# Shaping a nanobody against a restriction endonuclease

The target is a type II restriction endonuclease from Bacillaceae, a DNA-cutting enzyme, and this sequence may be just one domain of it: MEEEIEYAVSQFDDFPATADMAEIARQIHHEVYKRKPFTPDLIILEWVKTEYSTFKALERHLYQEYLTEPFGEVEFLVEVSNTILNRRKSRAGKSLEHHVDYLFSSFNLPFSHPGRSEGNKKPDFLLPSNAAYADMSYPASDLIFLGSKTTCKDRWRQILNEANRIERKHLLTLQQGISPNQLNEMEDEKVTLVVPKPYHTLYPEQYRDRLWTVEKFIQFAVEKYKY

The binder is a nanobody that starts as: QVQLVESGGGLVQAGGSLRLSCAASGYTENIPLMGWFRQAPGKEREGVAAMPTDDNVVLYADSVKGRFTISRDKGKNTVYLQMDSLKPEDTATYYCAAFRKKGPRLRFKQWGQGTQVTVSS

Structure prediction before any mutation:
């Protein structure tokens, strides 16, 4: 793995777009793990992990000059650090949704990414499409909302005002554990969490039966749009 | 024109095994996903297993996890379903499905004729 990452990053003179970075990471993972089967839950974690490692290696490659020379001024160090931190923040929010887009395409799911709903709001994913959501003759029970948040803490409520035609909303998160109070609030607001299977044991035991796996979500969507 | 031909169905006792095969023939270019569905009498058709060509990702229904294994022969556009530890509840007509992409937007399915699997208690 490390050798494939180092070879790939040596080919770049700048940071690629977030979608391209995600694709590079998936290609590296595929080259290393040819013919090994993964569940959707495992592979999305693997892709996120590989992308993080690839991005860090690219950072080291592109910033090598700054790492090998003394900072002569405190303000210069602050400026470079802020640039690095801002890039990390802006790109971290995109990783999961790029991998989900690819995964949904791999299973031939119909979807819009980004979605478009009332008031020009942009849910991460609407299934089967923005056109179906806008068509009031299309049954609302056949629409699916999926939000994606790497960590959801108190920001999960943002999805409640997106896509009002859809009563029960799904939220994919990589959050490792959520308090019982927040889990009860999510259920009261008709939010179903989609959590990769390996993280289910990090949630309170009595709430685990409410959790969907990524695999279950995909199966649900495949069955609904089996045409 | 893609034709899907299922084989390997039959009658088996509970706890037994069967291996289903589905061969795609005709215009088989650009089949990114193949899978298995089943329909028991009086019930809706449900997904059993699916496998994309390129990503080593496999999808199983909860009811068959650990008992069924989907696999694919890339060279022959053939998908298999190894069914172990069969239960009477697995009794159904099993359908092969191919999900094809034609252009950037067009997605469609092709279905086989089905093969009957009957599991006696």
């Amino acid at each position: 793995m490390e050798e494939e990452i180092e070879y790939a990053v040596s080919q770049f003179d700048d940071f690629p777009a977030t979608a391209d970075m995600a694709e590079i990471a998936r290609q590296i993972h595929h080259e290393v793990y040819k013919r090994k089967p993964f569940t959707p839950d495992l592979i999305i974690l693997e892709w996120v992990k590989t992308e993080y490692s690839t991005f860090k290696a690219l950072e080291r490659h592109l910033y090598q000059e700054y790492l090998t020379e003394p900072f002569g001024e405190v303000e210069f160090l602050v400026e470079v650090s802020n640039t690095i931190l801002n890039r990390r923040k802006s790109r971290a929010g995109k990783s999961l949704e790029h991998h989900v887009d690819y995964l949904f395409s791999s299973f031939n799911l119909p979807f819009s990414h980004p979605g478009r709903s009332e008031g020009n709001k942009k849910p991460d994913f609407l299934l089967p499409s923005n056109a179906a959501y806008a068509d009031m003759s299309y049954p609302a029970s056949d629409l699916i909302f999926l939000g994606s948040k790497t960590t959801c803490k108190d920001r999960w409520r943002q999805i409640l005002n997106e896509a009002n035609r859809i009563e029960r909303k799904h939220l994919l998160t990589l959050q490792q554990g959520i308090s019982p109070n927040q889990l009860n609030e999510m259920e009261d607001e008709k939010v179903t969490l989609v959590v990769p299977k390996p993280y289910h044991t990090l949630y309170p035991e009595q709430y685990r039966d409410r959790l969907w796996t990524v695999e279950k979500f995909i199966q649900f969507a495949v069955e609904k749009y089996k045409y | 024109q893609v034709q899907l031909v299922e084989s390997g169905g039959g009658l088996v006792q509970a706890g037994g095994s069967l291996r289903l095969s589905c061969a795609a023939s005709g215009y088989t270019e650009n089949i990114p996903l193949m899978g298995w569905f089943r329909q028991a009498p009086g019930k809706e058709r449900e997904g059993v297993a699916a496998m994309p060509t390129d990503d080593n990702v496999v999808l199983y229904a909860d009811s068959v996890k650990g008992r069924f294994t989907i696999s694919r022969d890339k060279g022959k556009n053939t998908v298999y379903l190894q069914m172990d530890s069969l239960k009477p509840e697995d009794t159904a007509t099993y359908y092969c499905a191919a999900f094809r992409k034609k252009g950037p937007r067009l997605r469609f399915k092709q279905w086989g004729q089905g093969t009957q699997v009957t599991v006696s208690s």

Residues are numbered sequentially along each chain, without an antibody numbering scheme. All structures and binding changes here are computed predictions, not measurements.

The target's site includes a loop from Lys34 to Thr39, a helical stretch carrying Tyr102, Ser106 and Phe107, the following Asn108, and the C-terminal region from Glu215 to Tyr227. Each candidate is compared with the working design, the best so far.

## Pro52 to Lys, Arg107 to Lys

The binder's Pro52, in CDR2, rests against the target's Ser106 and Phe107, while its Arg107, in CDR3, hydrogen-bonds to Asn108. What happens when both become lysine?

The pair is predicted to weaken binding greatly, and the starting design stays. No reliable binding mode emerges. A long, charged chain may fit poorly beside the target's Phe107, though either substitution could be responsible.

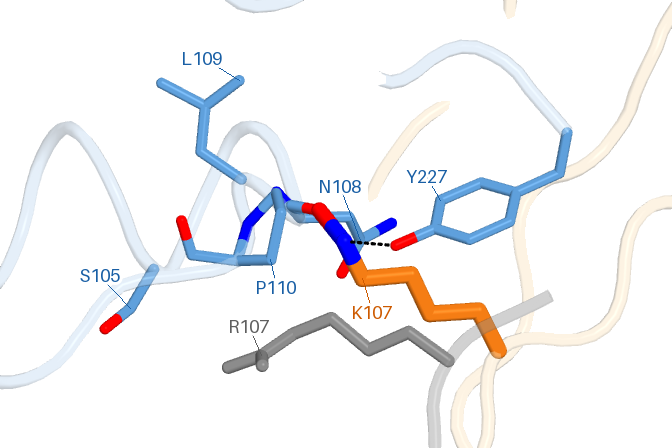
Arg107 to Lys near the target's Asn108, Leu109 and Pro110, with the old side chain gray, the new one orange and target residues blue. Throughout, dashed lines are the polar contacts of just the one model drawn; only those that persist from model to model count as bonds in the text.

## Ala50 to Tyr, Phe99 to Gln

The binder's Ala50, in CDR2, only grazes the target's Phe107, and its Phe99, in CDR3, lies against Asn108. How does the design fare with a ring added at one position and removed at the other?

The change is predicted to be neutral and is not kept. Tyr50 meets the target's Phe107 and Val222, and Gln99 hydrogen-bonds to Asn108, but the binder's Asp55 and Lys109 lose hydrogen bonds. Gains and losses may cancel.

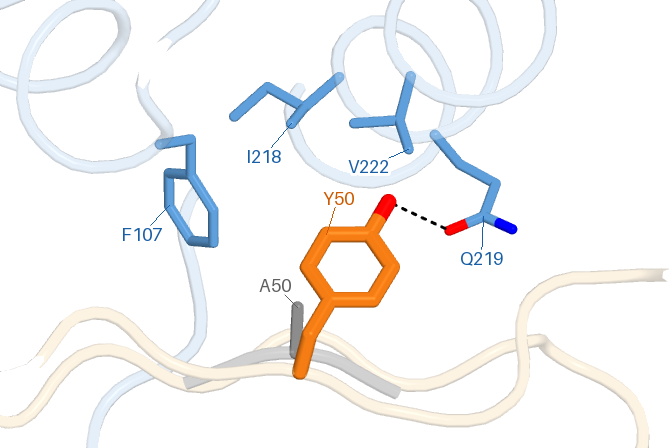
Ala50 to Tyr beside the target's Phe107, Ile218, Gln219 and Val222.

## Asp54 to Asn

In CDR2, Asp54 hydrogen-bonds through its backbone to the target's His30. Does it matter if its acid becomes an amide?

The candidate underperforms in silico and is dropped. Its placement becomes uncertain. Asparagine could make the same backbone bond, so that contact offers no explanation, but the negative charge may matter.

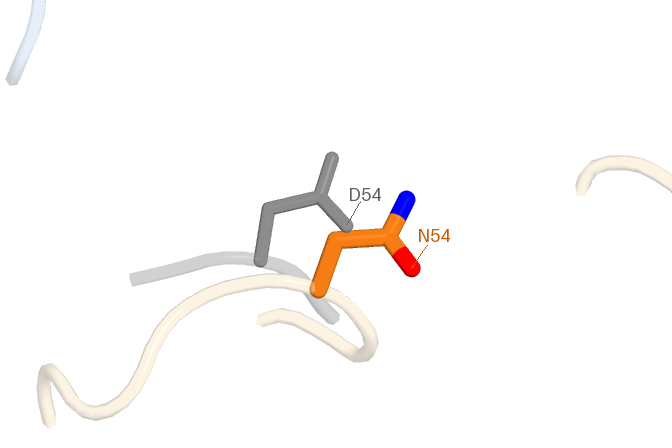
Asp54 to Asn, with no target residue close enough to be drawn.

## Asp55 to Ile, Phe99 to Met

Asp55, in CDR2, hydrogen-bonds to the target's Tyr102 and Ser106, and Phe99 contacts Asn108. What follows from placing isoleucine and methionine here?

The modelled interface improves greatly, making this the working design. Ile55 packs against the target's Trp47, Tyr102 and Ser106, the binder's Asp54 takes over the hydrogen bonds, and Met99 still touches Asn108. Covering an aromatic patch with a nonpolar side chain plausibly helps, although neither substitution is tested alone.

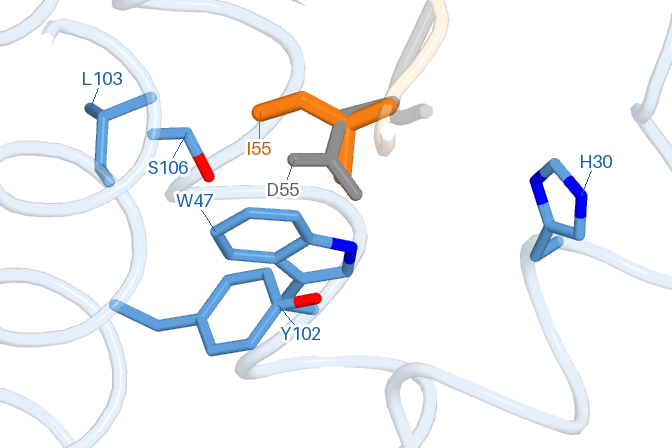
Asp55 to Ile among the target's Trp47, Tyr102, Leu103 and Ser106.

## Pro52 to Trp, Asn56 to Lys, Lys109 to Trp

Pro52 sits against the target's Ser106 and Phe107. Asn56, also in CDR2, hydrogen-bonds to the backbone of Arg35, Lys36 and Phe38, and CDR3's Lys109 to that of Lys226. How do three larger side chains fare?

They come out far behind in the prediction and are discarded. The nanobody finds no dependable position. Tryptophan may crowd position 52, and Lys56 would bring positive charge to an already basic target loop.

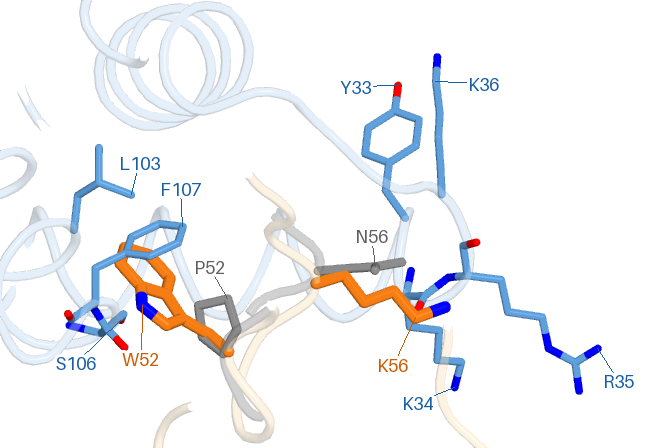
Asn56 to Lys and Pro52 to Trp, laid onto the earlier design's pose, near the target's Arg35, Lys36, Ser106 and Phe107.

## Leu33 to Lys, Arg107 to Pro

Leu33, in CDR1, leans on the target's Phe107, and the binder's Arg107 bonds to Asn108. What do lysine and proline do in their places?

Predicted binding weakens sharply, so neither is kept. With no trustworthy complex to inspect, the cause is uncertain. Lysine puts charge beside a hydrophobic ring, while proline removes a hydrogen-bond donor and constrains CDR3.

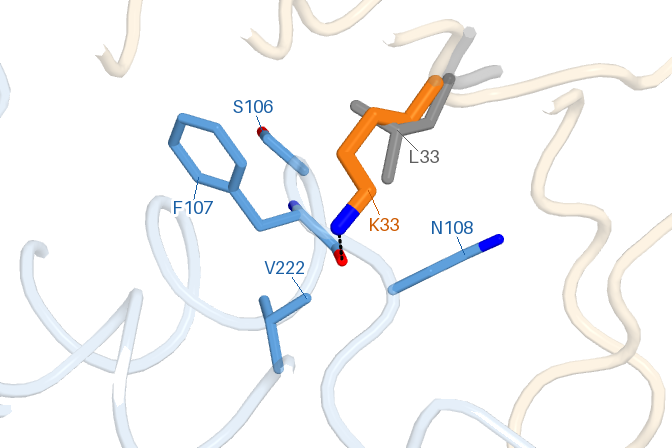
Leu33 to Lys near the target's Ser106, Phe107 and Asn108.

## Leu33 to His, Pro52 to Asp

Both of these binder residues touch the target's Phe107. How does that surface respond to polar partners?

The pair is predicted to be strongly deleterious, leaving the working design unchanged. The binding mode is again unresolved. Burying polar groups against phenylalanine probably costs hydration without supplying hydrogen bonds in return.

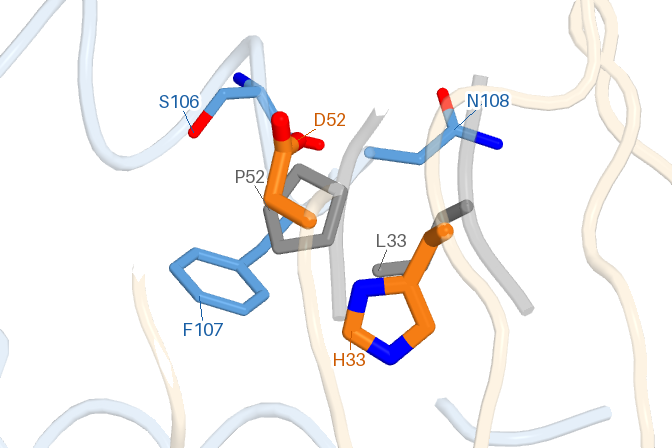
Leu33 to His and Pro52 to Asp near the target's Ser106, Phe107 and Asn108.

## Leu33 to Asn, Ala50 to Phe

Leu33 covers part of the target's Phe107, which Ala50 scarcely reaches. What if the first turns polar and the second aromatic?

The modelled interface deteriorates, and the candidate is set aside. Asn33 bonds to the backbone of the target's Ser106 and Phe50 reaches Val222, but neither packs against Phe107. That lost packing may contribute, as may the loss of Asp54's bond to Tyr102.

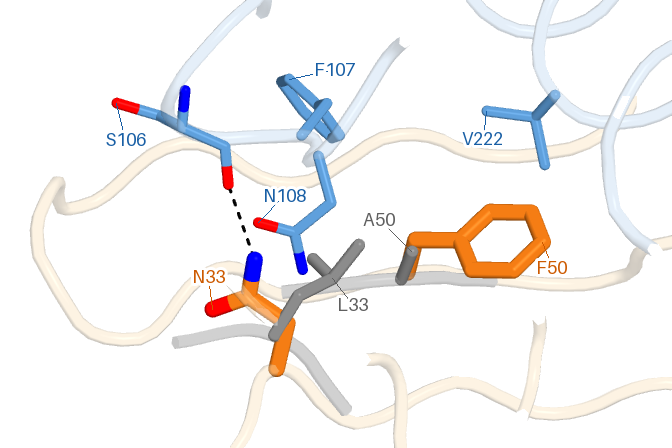
Leu33 to Asn and Ala50 to Phe near the target's Ser106, Phe107 and Val222.

## Arg100 to Val

Arg100, in CDR3, makes no lasting contact with the target. Does its identity matter?

Valine is predicted to strengthen binding and joins the working design. It has no stable contact either, but the framework's Trp111 now meets the target's Tyr227, while the binder's Arg107 loosens against Asn108. The effect seems indirect, perhaps through the shape of CDR3.

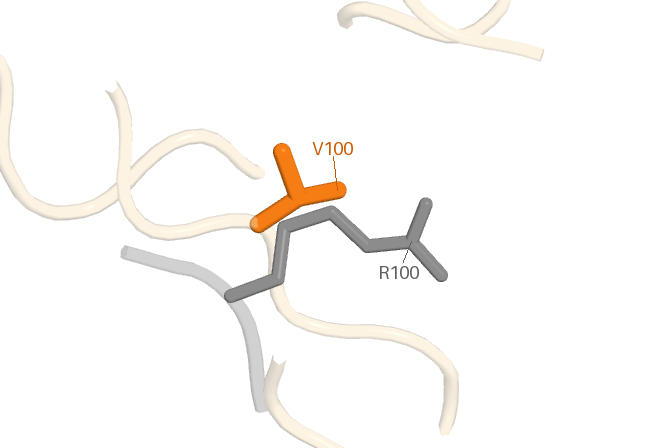
Arg100 to Val, with no target residue near enough to be shown.

## Leu59 to Asn, Lys109 to Met

Leu59, in CDR2, nestles against the target's Phe107, Glu215 and Ile218, and Lys109 bonds to the backbone of Lys226. What comes of making the first polar and the second nonpolar?

The candidate underperforms badly in silico and is not kept. Asn59 keeps those neighbors, reaches Pro40 and bonds to Gln219, while Met109 touches Tyr227. However, the framework's Phe37 and Arg45 lose the target's Lys226. An amide probably suits the largely hydrophobic surroundings of position 59 poorly.

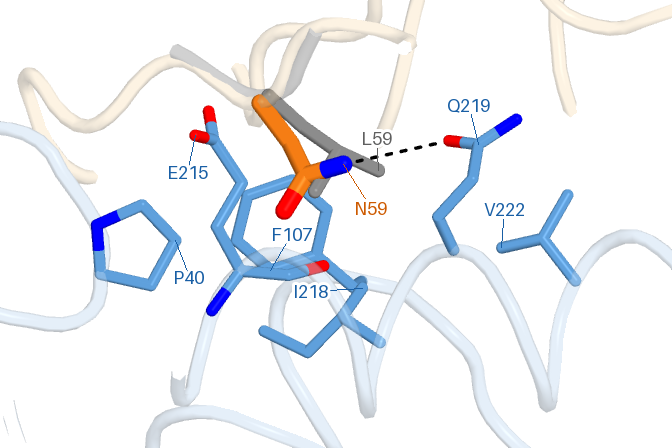
Leu59 to Asn among the target's Pro40, Phe107, Glu215, Ile218 and Gln219.

## Val57 to Leu, Lys109 to Arg

CDR2's Val57 fits against the target's Pro40, Ile43 and Phe107, and Lys109 bonds to Lys226. What do slightly larger relatives bring?

They come out behind in the prediction, so the working design stands. Leu57 additionally reaches Thr39 and Leu103, and Arg109 engages both Lys226 and Tyr227, but the binder's Asp54 and Phe37 lose contacts. The added bulk may shift the nanobody's seating.

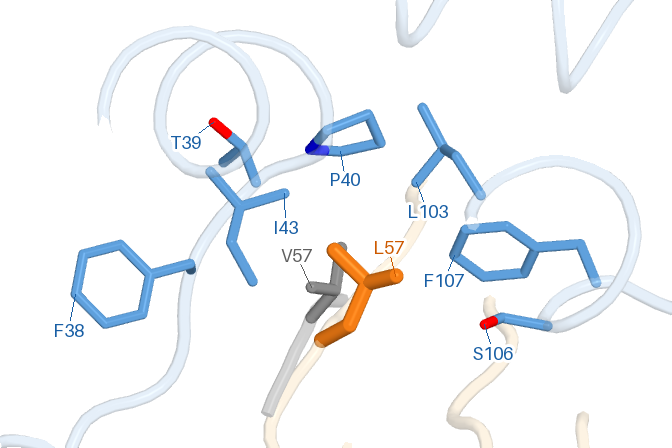
Val57 to Leu among the target's Thr39, Pro40, Ile43, Leu103 and Phe107.

## Asp54 to Gln, Asn56 to Asp, Arg107 to Tyr

Asp54 bonds to the target's Tyr102 and Ser106, Asn56 to the backbone of Lys34 and Phe38, and Arg107 only brushes Asn108. What does rearranging these charges do?

The modelled interface deteriorates markedly, and all three are dropped. Gln54 keeps only Ser106, Asp56 loses Lys34 while touching Arg35, and Tyr107 bonds to Asn108. Framework contacts with Val222 and Lys226 also disappear. Aspartate lacks asparagine's side-chain hydrogen-bond donor, which may be one cause.

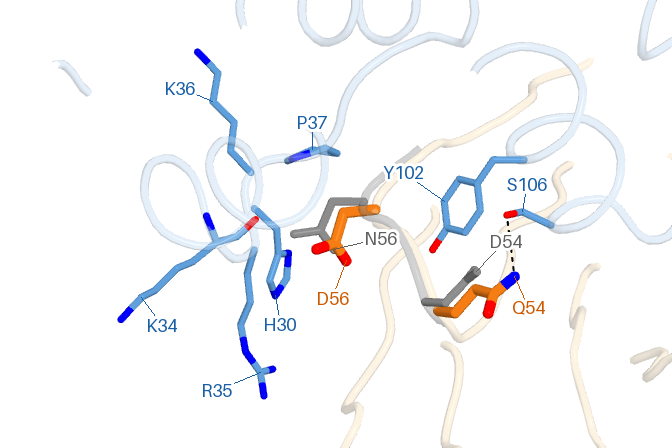
Asn56 to Asp and Asp54 to Gln near the target's Lys34, Arg35, Lys36, Tyr102 and Ser106.

## Leu33 to Ala, Val58 to Thr

Leu33 touches the target's Phe107, and CDR2's Val58 pairs backbone to backbone with Phe38. What happens if one shrinks and the other gains a hydroxyl?

This candidate outperforms the working design in silico and replaces it. Both contacts persist, the binder's Pro32 and Val100 reach Asn108, and Leu59 meets Gln219, although Asp54 loses its hydrogen bonds. Alanine may let the loops settle closer, but threonine could share the credit.

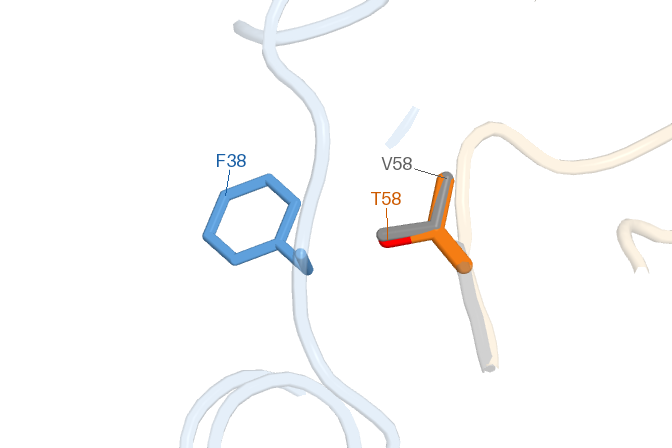
Val58 to Thr beside the target's Phe38.

## Pro32 to Arg, Met99 to Phe, Lys109 to Val

CDR1's Pro32 and CDR3's Met99 both lie against the target's Asn108, while Lys109 touches Lys226 and bonds to the backbone of Tyr225. How do these three substitutions play out?

Together they are predicted to be beneficial and are carried forward. Arg32 keeps the Asn108 contact, Phe99 spans Asn108 and Val222, and Val109 packs against Lys226, while Ala33 leaves Phe107. Broader nonpolar packing may help, though individual contributions are unresolved.

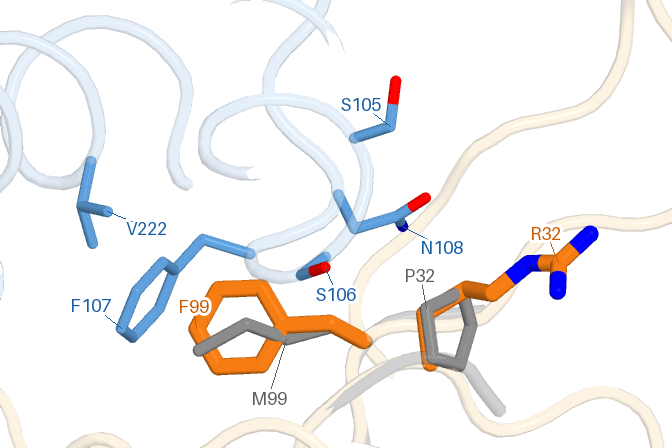
Pro32 to Arg and Met99 to Phe near the target's Phe107, Asn108 and Val222.

## The resulting design

The best design overall comes out far ahead of the start in the prediction, with a confidently modelled interface: QVQLVESGGGLVQAGGSLRLSCAASGYTENIRAMGWFRQAPGKEREGVAAMPTDINVTLYADSVKGRFTISRDKGKNTVYLQMDSLKPEDTATYYCAAFVKKGPRLRFVQWGQGTQVTVSS

It carries Arg32, Ala33, Ile55, Thr58, Val100 and Val109, with position 99 back at phenylalanine.

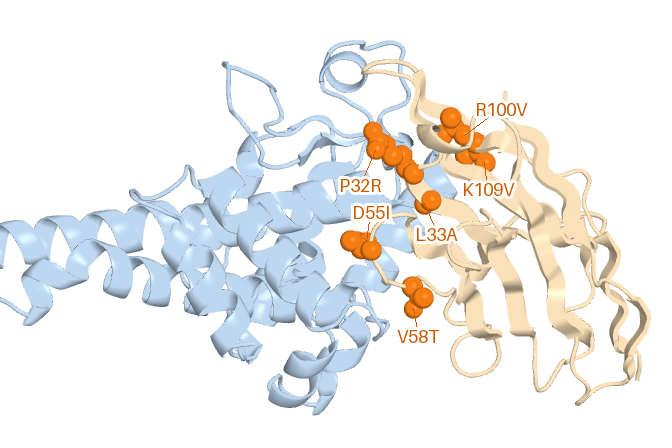
The whole final complex, with the target pale blue, the binder pale orange and side chains that differ from the start as orange spheres.

## What this target wants

The predictions favor a nonpolar CDR2 face, with Pro52, Val57 and Leu59 around the target's Phe107 and Ile55 against Trp47 and Tyr102. Asn56 and the backbone at position 58 hold the target's Lys36 to Phe38 loop.

Around the target's Asn108, they favor the binder's Arg32, Phe99, Val100 and Arg107. The framework's Phe37, Arg45, Gly47, Tyr60 and Trp111, together with Val109, line the C-terminal region, where Lys65 forms a salt bridge with Glu215.

They disfavor polar residues at binder positions 33 and 59, extra bulk at 57, and replacing Pro52, Asp54 or Asn56. Of these, only Asp54 is tested alone, so the other cautions are tentative. Throughout, added contacts at one position do not guarantee stronger predicted binding.